# Designing a minibinder for maize BUNDLE SHEATH DEFECTIVE 2

Our target is the chloroplastic protein BUNDLE SHEATH DEFECTIVE 2 from Zea mays.

Target sequence: ATENDQSAKKHQKVKSILCQDCEGNGAIVCTKCEGNGVNSVDYFEGRFKAGSLCWLCRGKREILCGNCNGAGFLGGFLSTFDETAQ

Starting binder: SSYMVRIMMRLARRLVRAAEEGDLEKIHEVLQMLIYNMDQASPEEMREFKRILRRLGRYDSFIEIRERLSKQDEEAKDLAYFIGYVLMRLEAVQ

This is the structural model for those sequences.
Amino acid sequence: ATENDQSAKKHQKVKSILCQDCEGNGAIVCTKCEGNGVNSVDYFEGRFKAGSLCWLCRGKREILCGNCNGAGFLGGFLSTFDETAQ
Amino acid sequence: SSYMVRIMMRLARRLVRAAEEGDLEKIHEVLQMLIYNMDQASPEEMREFKRILRRLGRYDSFIEIRERLSKQDEEAKDLAYFIGYVLMRLEAVQ
Repeated sequence: ATENDQSAKKHQKVKSILCQDCEGNGAIVCTKCEGNGVNSVDYFEGRFKAGSLCWLCRGKREILCGNCNGAGFLGGFLSTFDETAQ
Repeated sequence: SSYMVRIMMRLARRLVRAAEEGDLEKIHEVLQMLIYNMDQASPEEMREFKRILRRLGRYDSFIEIRERLSKQDEEAKDLAYFIGYVLMRLEAVQ
């Protein structure tokens, strides 16, 4: 179980970190419909009606994770919080 | 300088770029991510985000993008409402 750790650790995995905000999924449940896919009320004076597709996710029930930009991993995309230490 | 503020600022820059490209799908994707992060942000993080946006002229850019989208097809008009929500949240901070 440890043969890979000694010979290949510099070549293969050093730069990928699992995104904790989405736990690798790249997507988060839409908070505006709470995963239901539809609006529970009217929004914007009726532009988007109750019972119609959620105004934010358009029925998809999920949105891309903004921390990893949908990748599910950090490092290869560049972790911006490490750069702010400078 | 907070982690959340840096994410929101990066998304704001991507929004402006997507609007310059006229890429409605990308505008939609970026707005979804931005709105989610704004909903997670503390009041202090939102105040800092608003302050930086105004200092860099990005707040005015959001207004201009909203106005431009509101004059296009129905899909673009929907995105103008998304930006309207962003602006409303920024104005509620104080």

Every structure and outcome here comes from prediction, and nothing has been measured.

## 1. H28Y/F82M

We begin with H28Y/F82M, which scores above the starting design. In the binder's second helix, His28 hydrogen-bonds to the target's Arg58 and Leu56 backbone. Tyrosine gives up the Arg58 bond, but it bonds to the backbone of both Leu56 and Cys57 and lies against Leu56 and Arg58. In the fifth helix, Met82 keeps the old phenylalanine's contact with target Trp55 and lets go of Phe48.

Tyrosine's longer reach may explain the gain, though we cannot separate the two mutations. Both go into the running best.

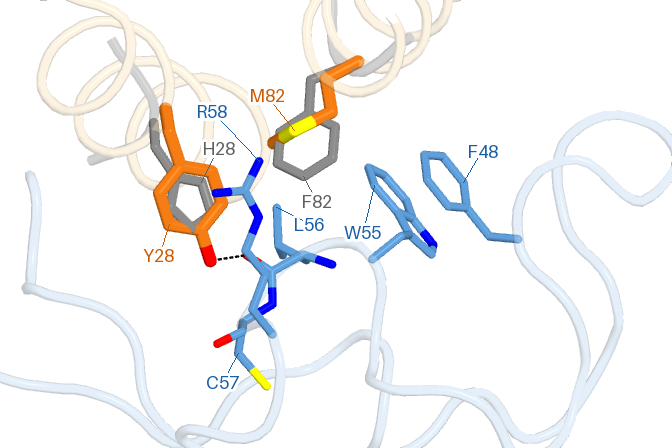
H28Y/F82M beside target Phe48, Trp55, Leu56, Cys57 and Arg58, with old side chains in gray, new ones in orange and target residues in blue. Here and below, any dashes link polar atoms that lie close in one sampled model; some don't hold up in repeat predictions, and the text doesn't count them.

## 2. L56E/Y81A

Next comes L56E/Y81A, and it is expected to hurt. The binder's own position 56, in the third helix, has no lasting contact with the target as either residue. Tyr81, in the fifth helix, rests on target Phe44, Arg47 and Phe48, while alanine reaches only the phenylalanines. The cost could come from the smaller side chain, from a new charge within the binder, or from the two together. We keep neither.

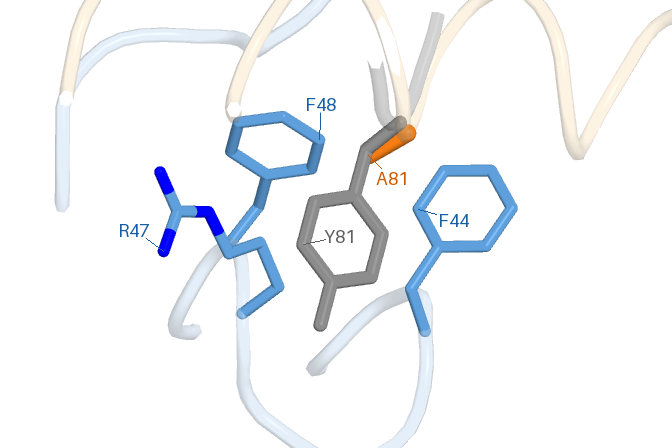
Y81A next to target Phe44, Arg47 and Phe48.

## 3. L56Q/Y81E

At the same positions, L56Q/Y81E scores below the running best. Binder Gln56 stays clear of the target, and Glu81 touches the same residues as the tyrosine. Elsewhere, binder Tyr3 even gains a hydrogen bond to target Asp21, and binder Glu75 a salt bridge to target Arg58. The contacts do not explain the drop, and the variant is set aside.

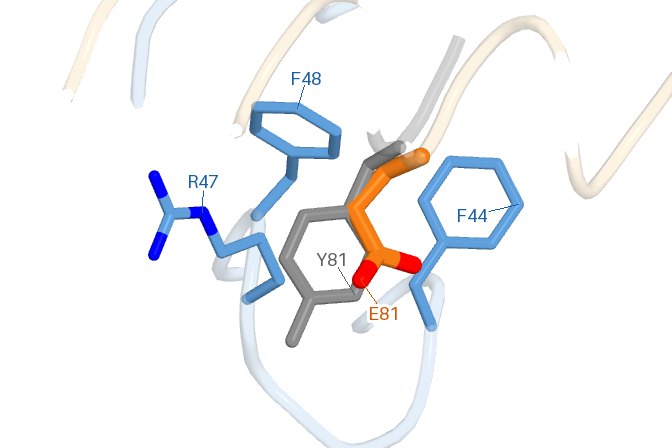
Y81E with target Phe44, Arg47 and Phe48.

## 4. Y3K/E44R

Y3K/E44R is expected to help. Near the start of the first helix, Tyr3 leans on target Asn67 and hydrogen-bonds to it. Lysine trades that for a salt bridge with target Asp21, a natural partner for a long, positive side chain. Binder position 44, in the third helix, makes no stable target contact before or after.

The salt bridge is a plausible cause, although Arg44 could contribute indirectly. We carry both mutations forward.

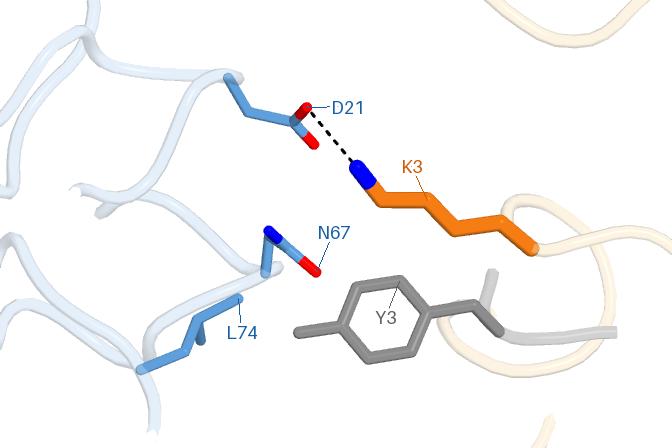
Y3K near target Asp21, Asn67 and Leu74.

## 5. R14Q/D39E

With R14Q/D39E, the design scores about level with the running best. Position 14, in the first helix, only grazes target Asn69 as either arginine or glutamine. In the second helix, Glu39 preserves the salt bridge from Asp39 to target Lys32, suggesting that either acid will serve.

The first helix picks up contacts with the target's tail, while binder Glu74 and Tyr85 lose hydrogen bonds. The running best is unchanged.

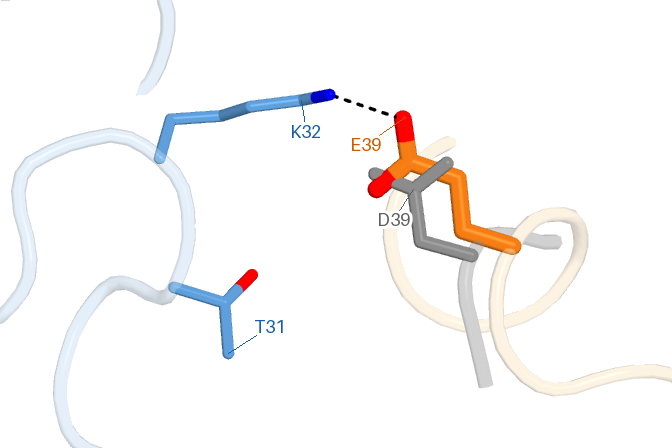
D39E alongside target Thr31 and Lys32.

## 6. Y28Q/I35Y/E74Q

Now take Y28Q/I35Y/E74Q, which scores far below the running best. Before the change, binder Tyr28 bonds to the target backbone at Leu56 and Cys57, Ile35 sits against target Trp55 and Leu56, and Glu74 forms a salt bridge with target Arg47. Afterward, the binder cannot be placed on the target with any confidence, so we have no new contacts to read.

Removing a ring, crowding a hydrophobic contact and neutralizing a charge could each do harm, but we cannot tell which matters. All three mutations are dropped.

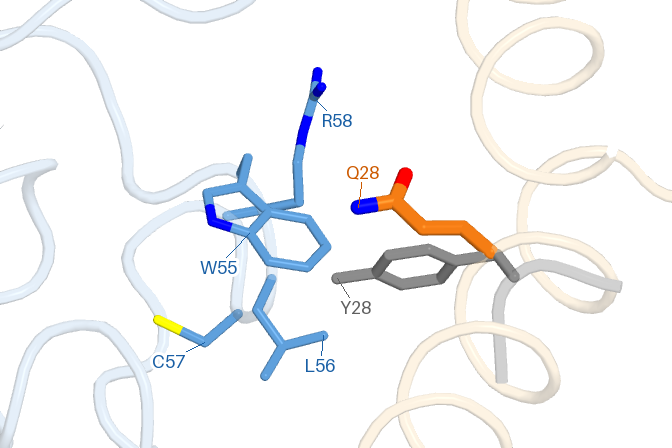
Y28Q with target Trp55, Leu56, Cys57 and Arg58.

## 7. Y36L/D78W

Y36L/D78W is expected to make little difference. In the second helix, Leu36 covers the same target residues as Tyr36, namely Ile28, Thr31 and Ile63, so an aromatic ring seems optional there.

In the fifth helix, Trp78 gives up the aspartate's salt bridge to target Arg47. It stays on Phe48, spreads onto Trp55 and Arg58, and bonds to the Trp55 backbone. Binder Glu74 also loses its backbone hydrogen bond with Arg47. Gains and losses may cancel, and we adopt neither mutation.

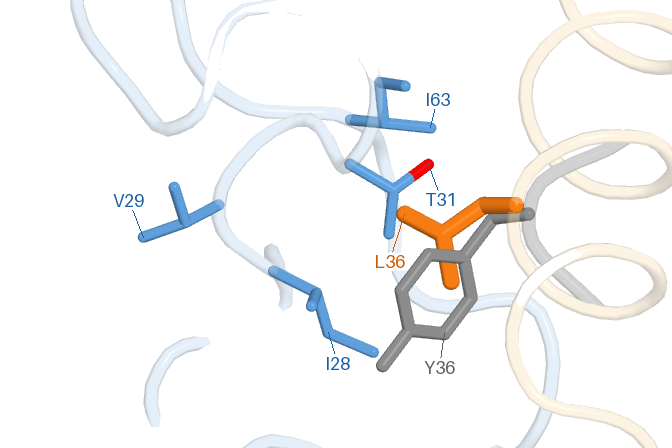
Y36L among target Ile28, Val29, Thr31 and Ile63.

## 8. K26G/Y36H

The variant K26G/Y36H roughly ties the running best. Binder position 26, in the second helix, has no regular partner on the target either way. The smaller ring of His36 holds on to target Ile28 and Ile63 but loses Thr31, while binder Arg10 gains contacts with target Asp82 and Thr84. Covering the isoleucines may be the main job of position 36. Nothing is carried forward.

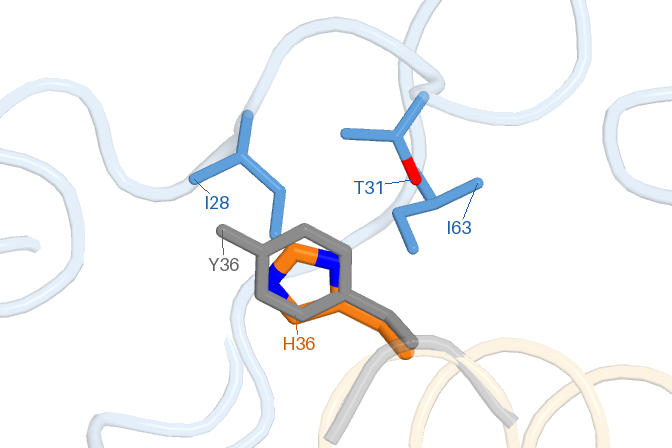
Y36H beside target Ile28, Thr31 and Ile63.

## 9. E74Y/Y85E

E74Y/Y85E, both in the fifth helix, is expected to hurt a great deal. Glu74 holds target Arg47 through a salt bridge and a backbone hydrogen bond, whereas Tyr74 hardly reaches it. Glu85 turns the tyrosine's hydrogen bond with target Lys32 into a salt bridge, but places a charge against target Phe44 and Trp55. Farther off, binder Lys3, Arg10 and Tyr28 lose polar contacts.

Releasing Arg47 and partly burying a carboxylate against aromatic rings are both plausible causes. We discard the pair.

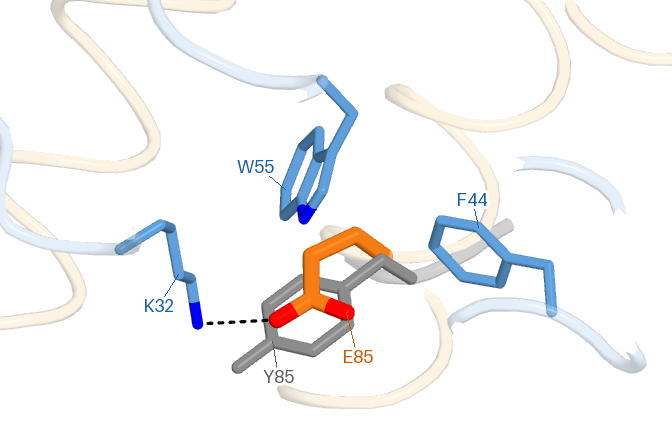
Y85E near target Lys32, Phe44 and Trp55.

## 10. R14Q/E29K/N37E

We turn to R14Q/E29K/N37E, and it scores above the running best. Binder Gln14, like the arginine, just brushes target Asn69. In the second helix, Glu29 has no persistent contact, but Lys29 settles against target Leu64, presumably using its hydrocarbon stretch. Asn37 skims target Gly66, and Glu37 skims Asn67 as well. Between those positions, binder Met33 gains contact with target Asn69.

The second helix may be sitting more snugly, though no single mutation can take the credit. All three join the running best.

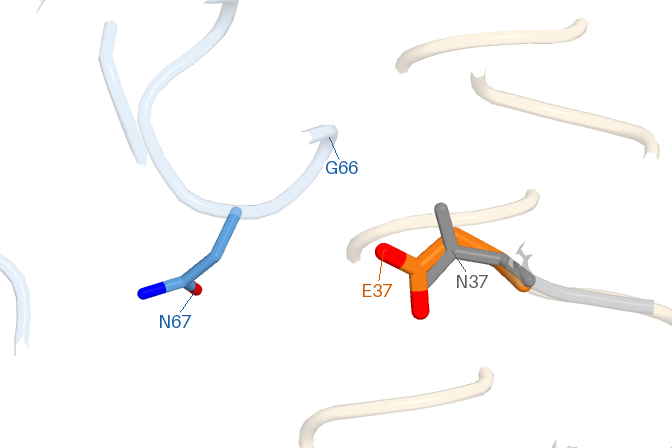
N37E next to target Gly66 and Asn67.

## 11. M4P/L56E

Little change is expected from M4P/L56E. Neither binder position engages the target consistently, before or after. Proline usually disrupts a helix, but may be tolerated this close to the start of one. Binder Arg10 gains contacts with the target's tail, while Lys29 loses target Leu64 and Met33 loses target Asn69. We stay with the running best.

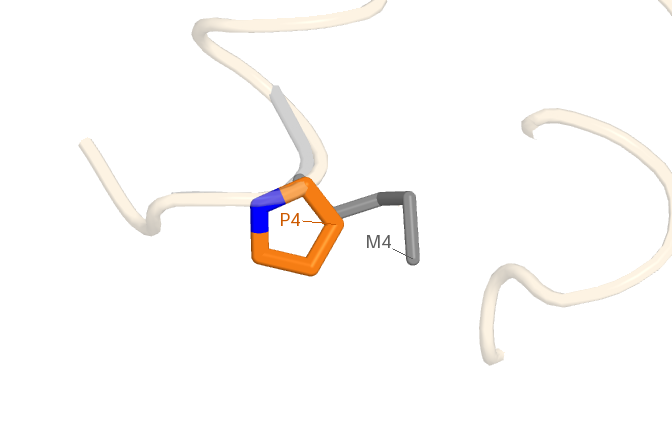
M4P, with no target residue close enough to draw.

## 12. D39E/K71R/Y81A

D39E/K71R/Y81A scores on a par with the running best. Binder Glu39 again keeps the salt bridge to target Lys32, and position 71, in the fourth helix, remains off the interface. Ala81 retains target Phe48 but loses Phe44 and Arg47. The tyrosine ring may therefore matter less than its contacts suggest, at least in this combination. None of the mutations is kept.

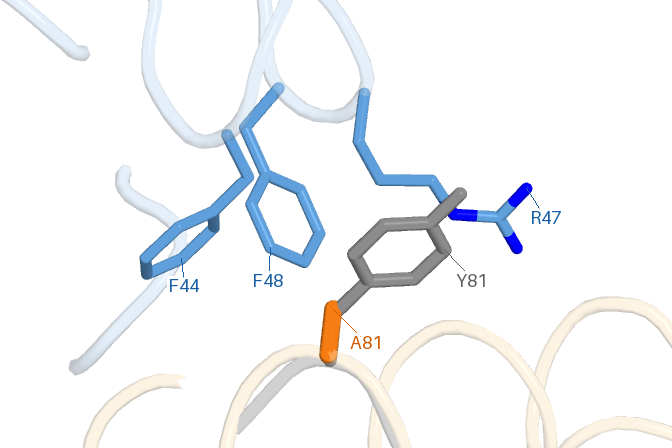
Y81A alongside target Phe44, Arg47 and Phe48.

## 13. I52L/Y81A

For I52L/Y81A, the prediction is essentially a draw. Binder position 52, in the third helix, swaps one hydrophobic side chain for another without engaging the target. Ala81 again keeps only target Phe48. Binder Arg13 gains a salt bridge and other contacts with target Glu83, which might offset the lost packing. The running best stands.

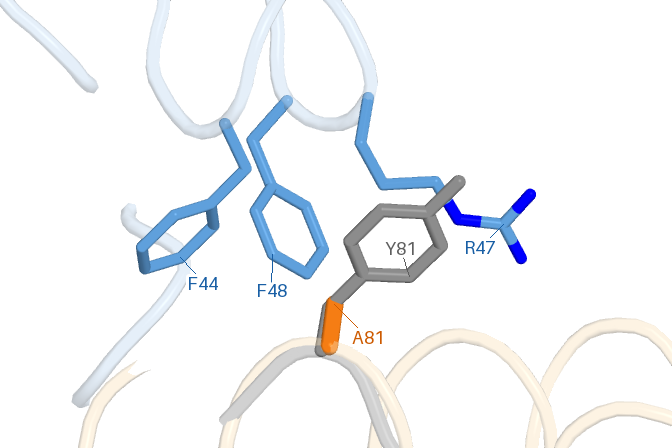
Y81A facing target Phe44, Arg47 and Phe48.

## 14. K3Y/Y81A

K3Y/Y81A scores below the running best. Binder Tyr3 hydrogen-bonds to target Asp21 and Asn67, but cannot make the lysine's salt bridge. Ala81 touches target Phe44 and Phe48 without Arg47, and binder Met33 slips off target Asn69.

Since Y81A is tolerated in variants 12 and 13, suspicion falls on the lost charge at position 3. That agrees with variant 4, although this position is never changed alone. We keep Lys3 and Tyr81.

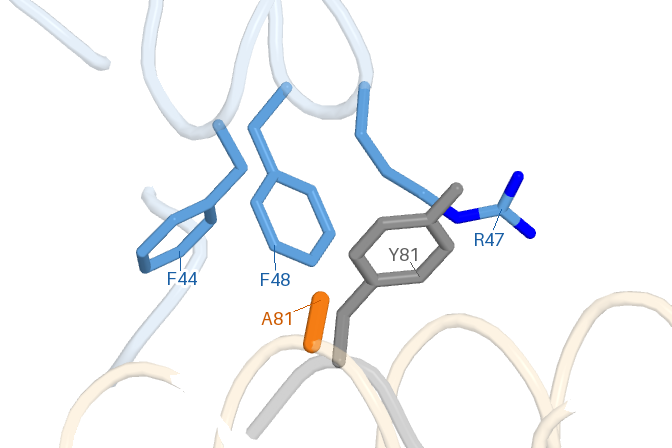
Y81A shown with target Phe44, Arg47 and Phe48.

## What the predictions favor

The overall best is variant 10, which carries Y3K/R14Q/H28Y/E29K/N37E/E44R/F82M. It scores far above the starting design, and its interface is predicted with confidence.

Final binder: SSKMVRIMMRLARQLVRAAEEGDLEKIYKVLQMLIYEMDQASPREMREFKRILRRLGRYDSFIEIRERLSKQDEEAKDLAYMIGYVLMRLEAVQ

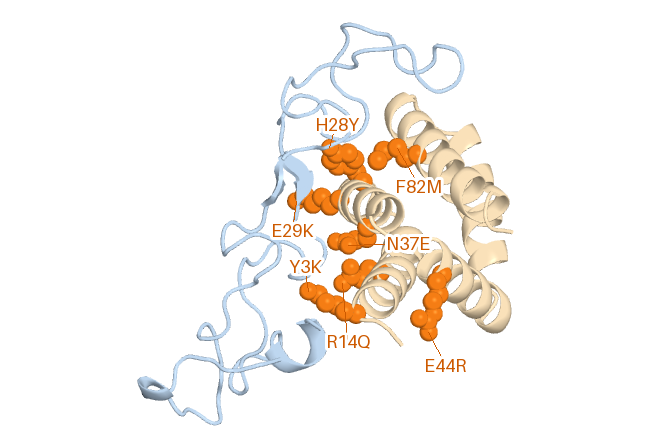
The final complex, with the target in pale blue, the binder in pale orange and side chains that differ from the start as orange spheres.

So what does this target want? Along the binder's second helix, the predictions favor hydrophobic packing combined with hydrogen bonds to the target backbone. Tyr28 and Gln32 supply those bonds, while Lys29, Met33 and Ile35 cover the target around Leu64 and Trp55. Position 36 appears to need only enough bulk to meet target Ile28 and Ile63, with tyrosine, leucine and histidine all serving.

Around that center, they favor complementary charges: a lysine at binder position 3 for target Asp21, either acid at 39 for target Lys32, and a glutamate at 74 for target Arg47. Binder Met82 and Tyr85 suit the target's aromatic patch, while position 78 accepts aspartate or tryptophan. Tyrosine is the safer choice at 81, though alanine is sometimes tolerated.

Extra contacts with the target's tail bring no evident gain. Above all, the predictions argue against Y28Q/I35Y/E74Q and E74Y/Y85E, each of which removes the acid at binder position 74 while also replacing a tyrosine at the interface.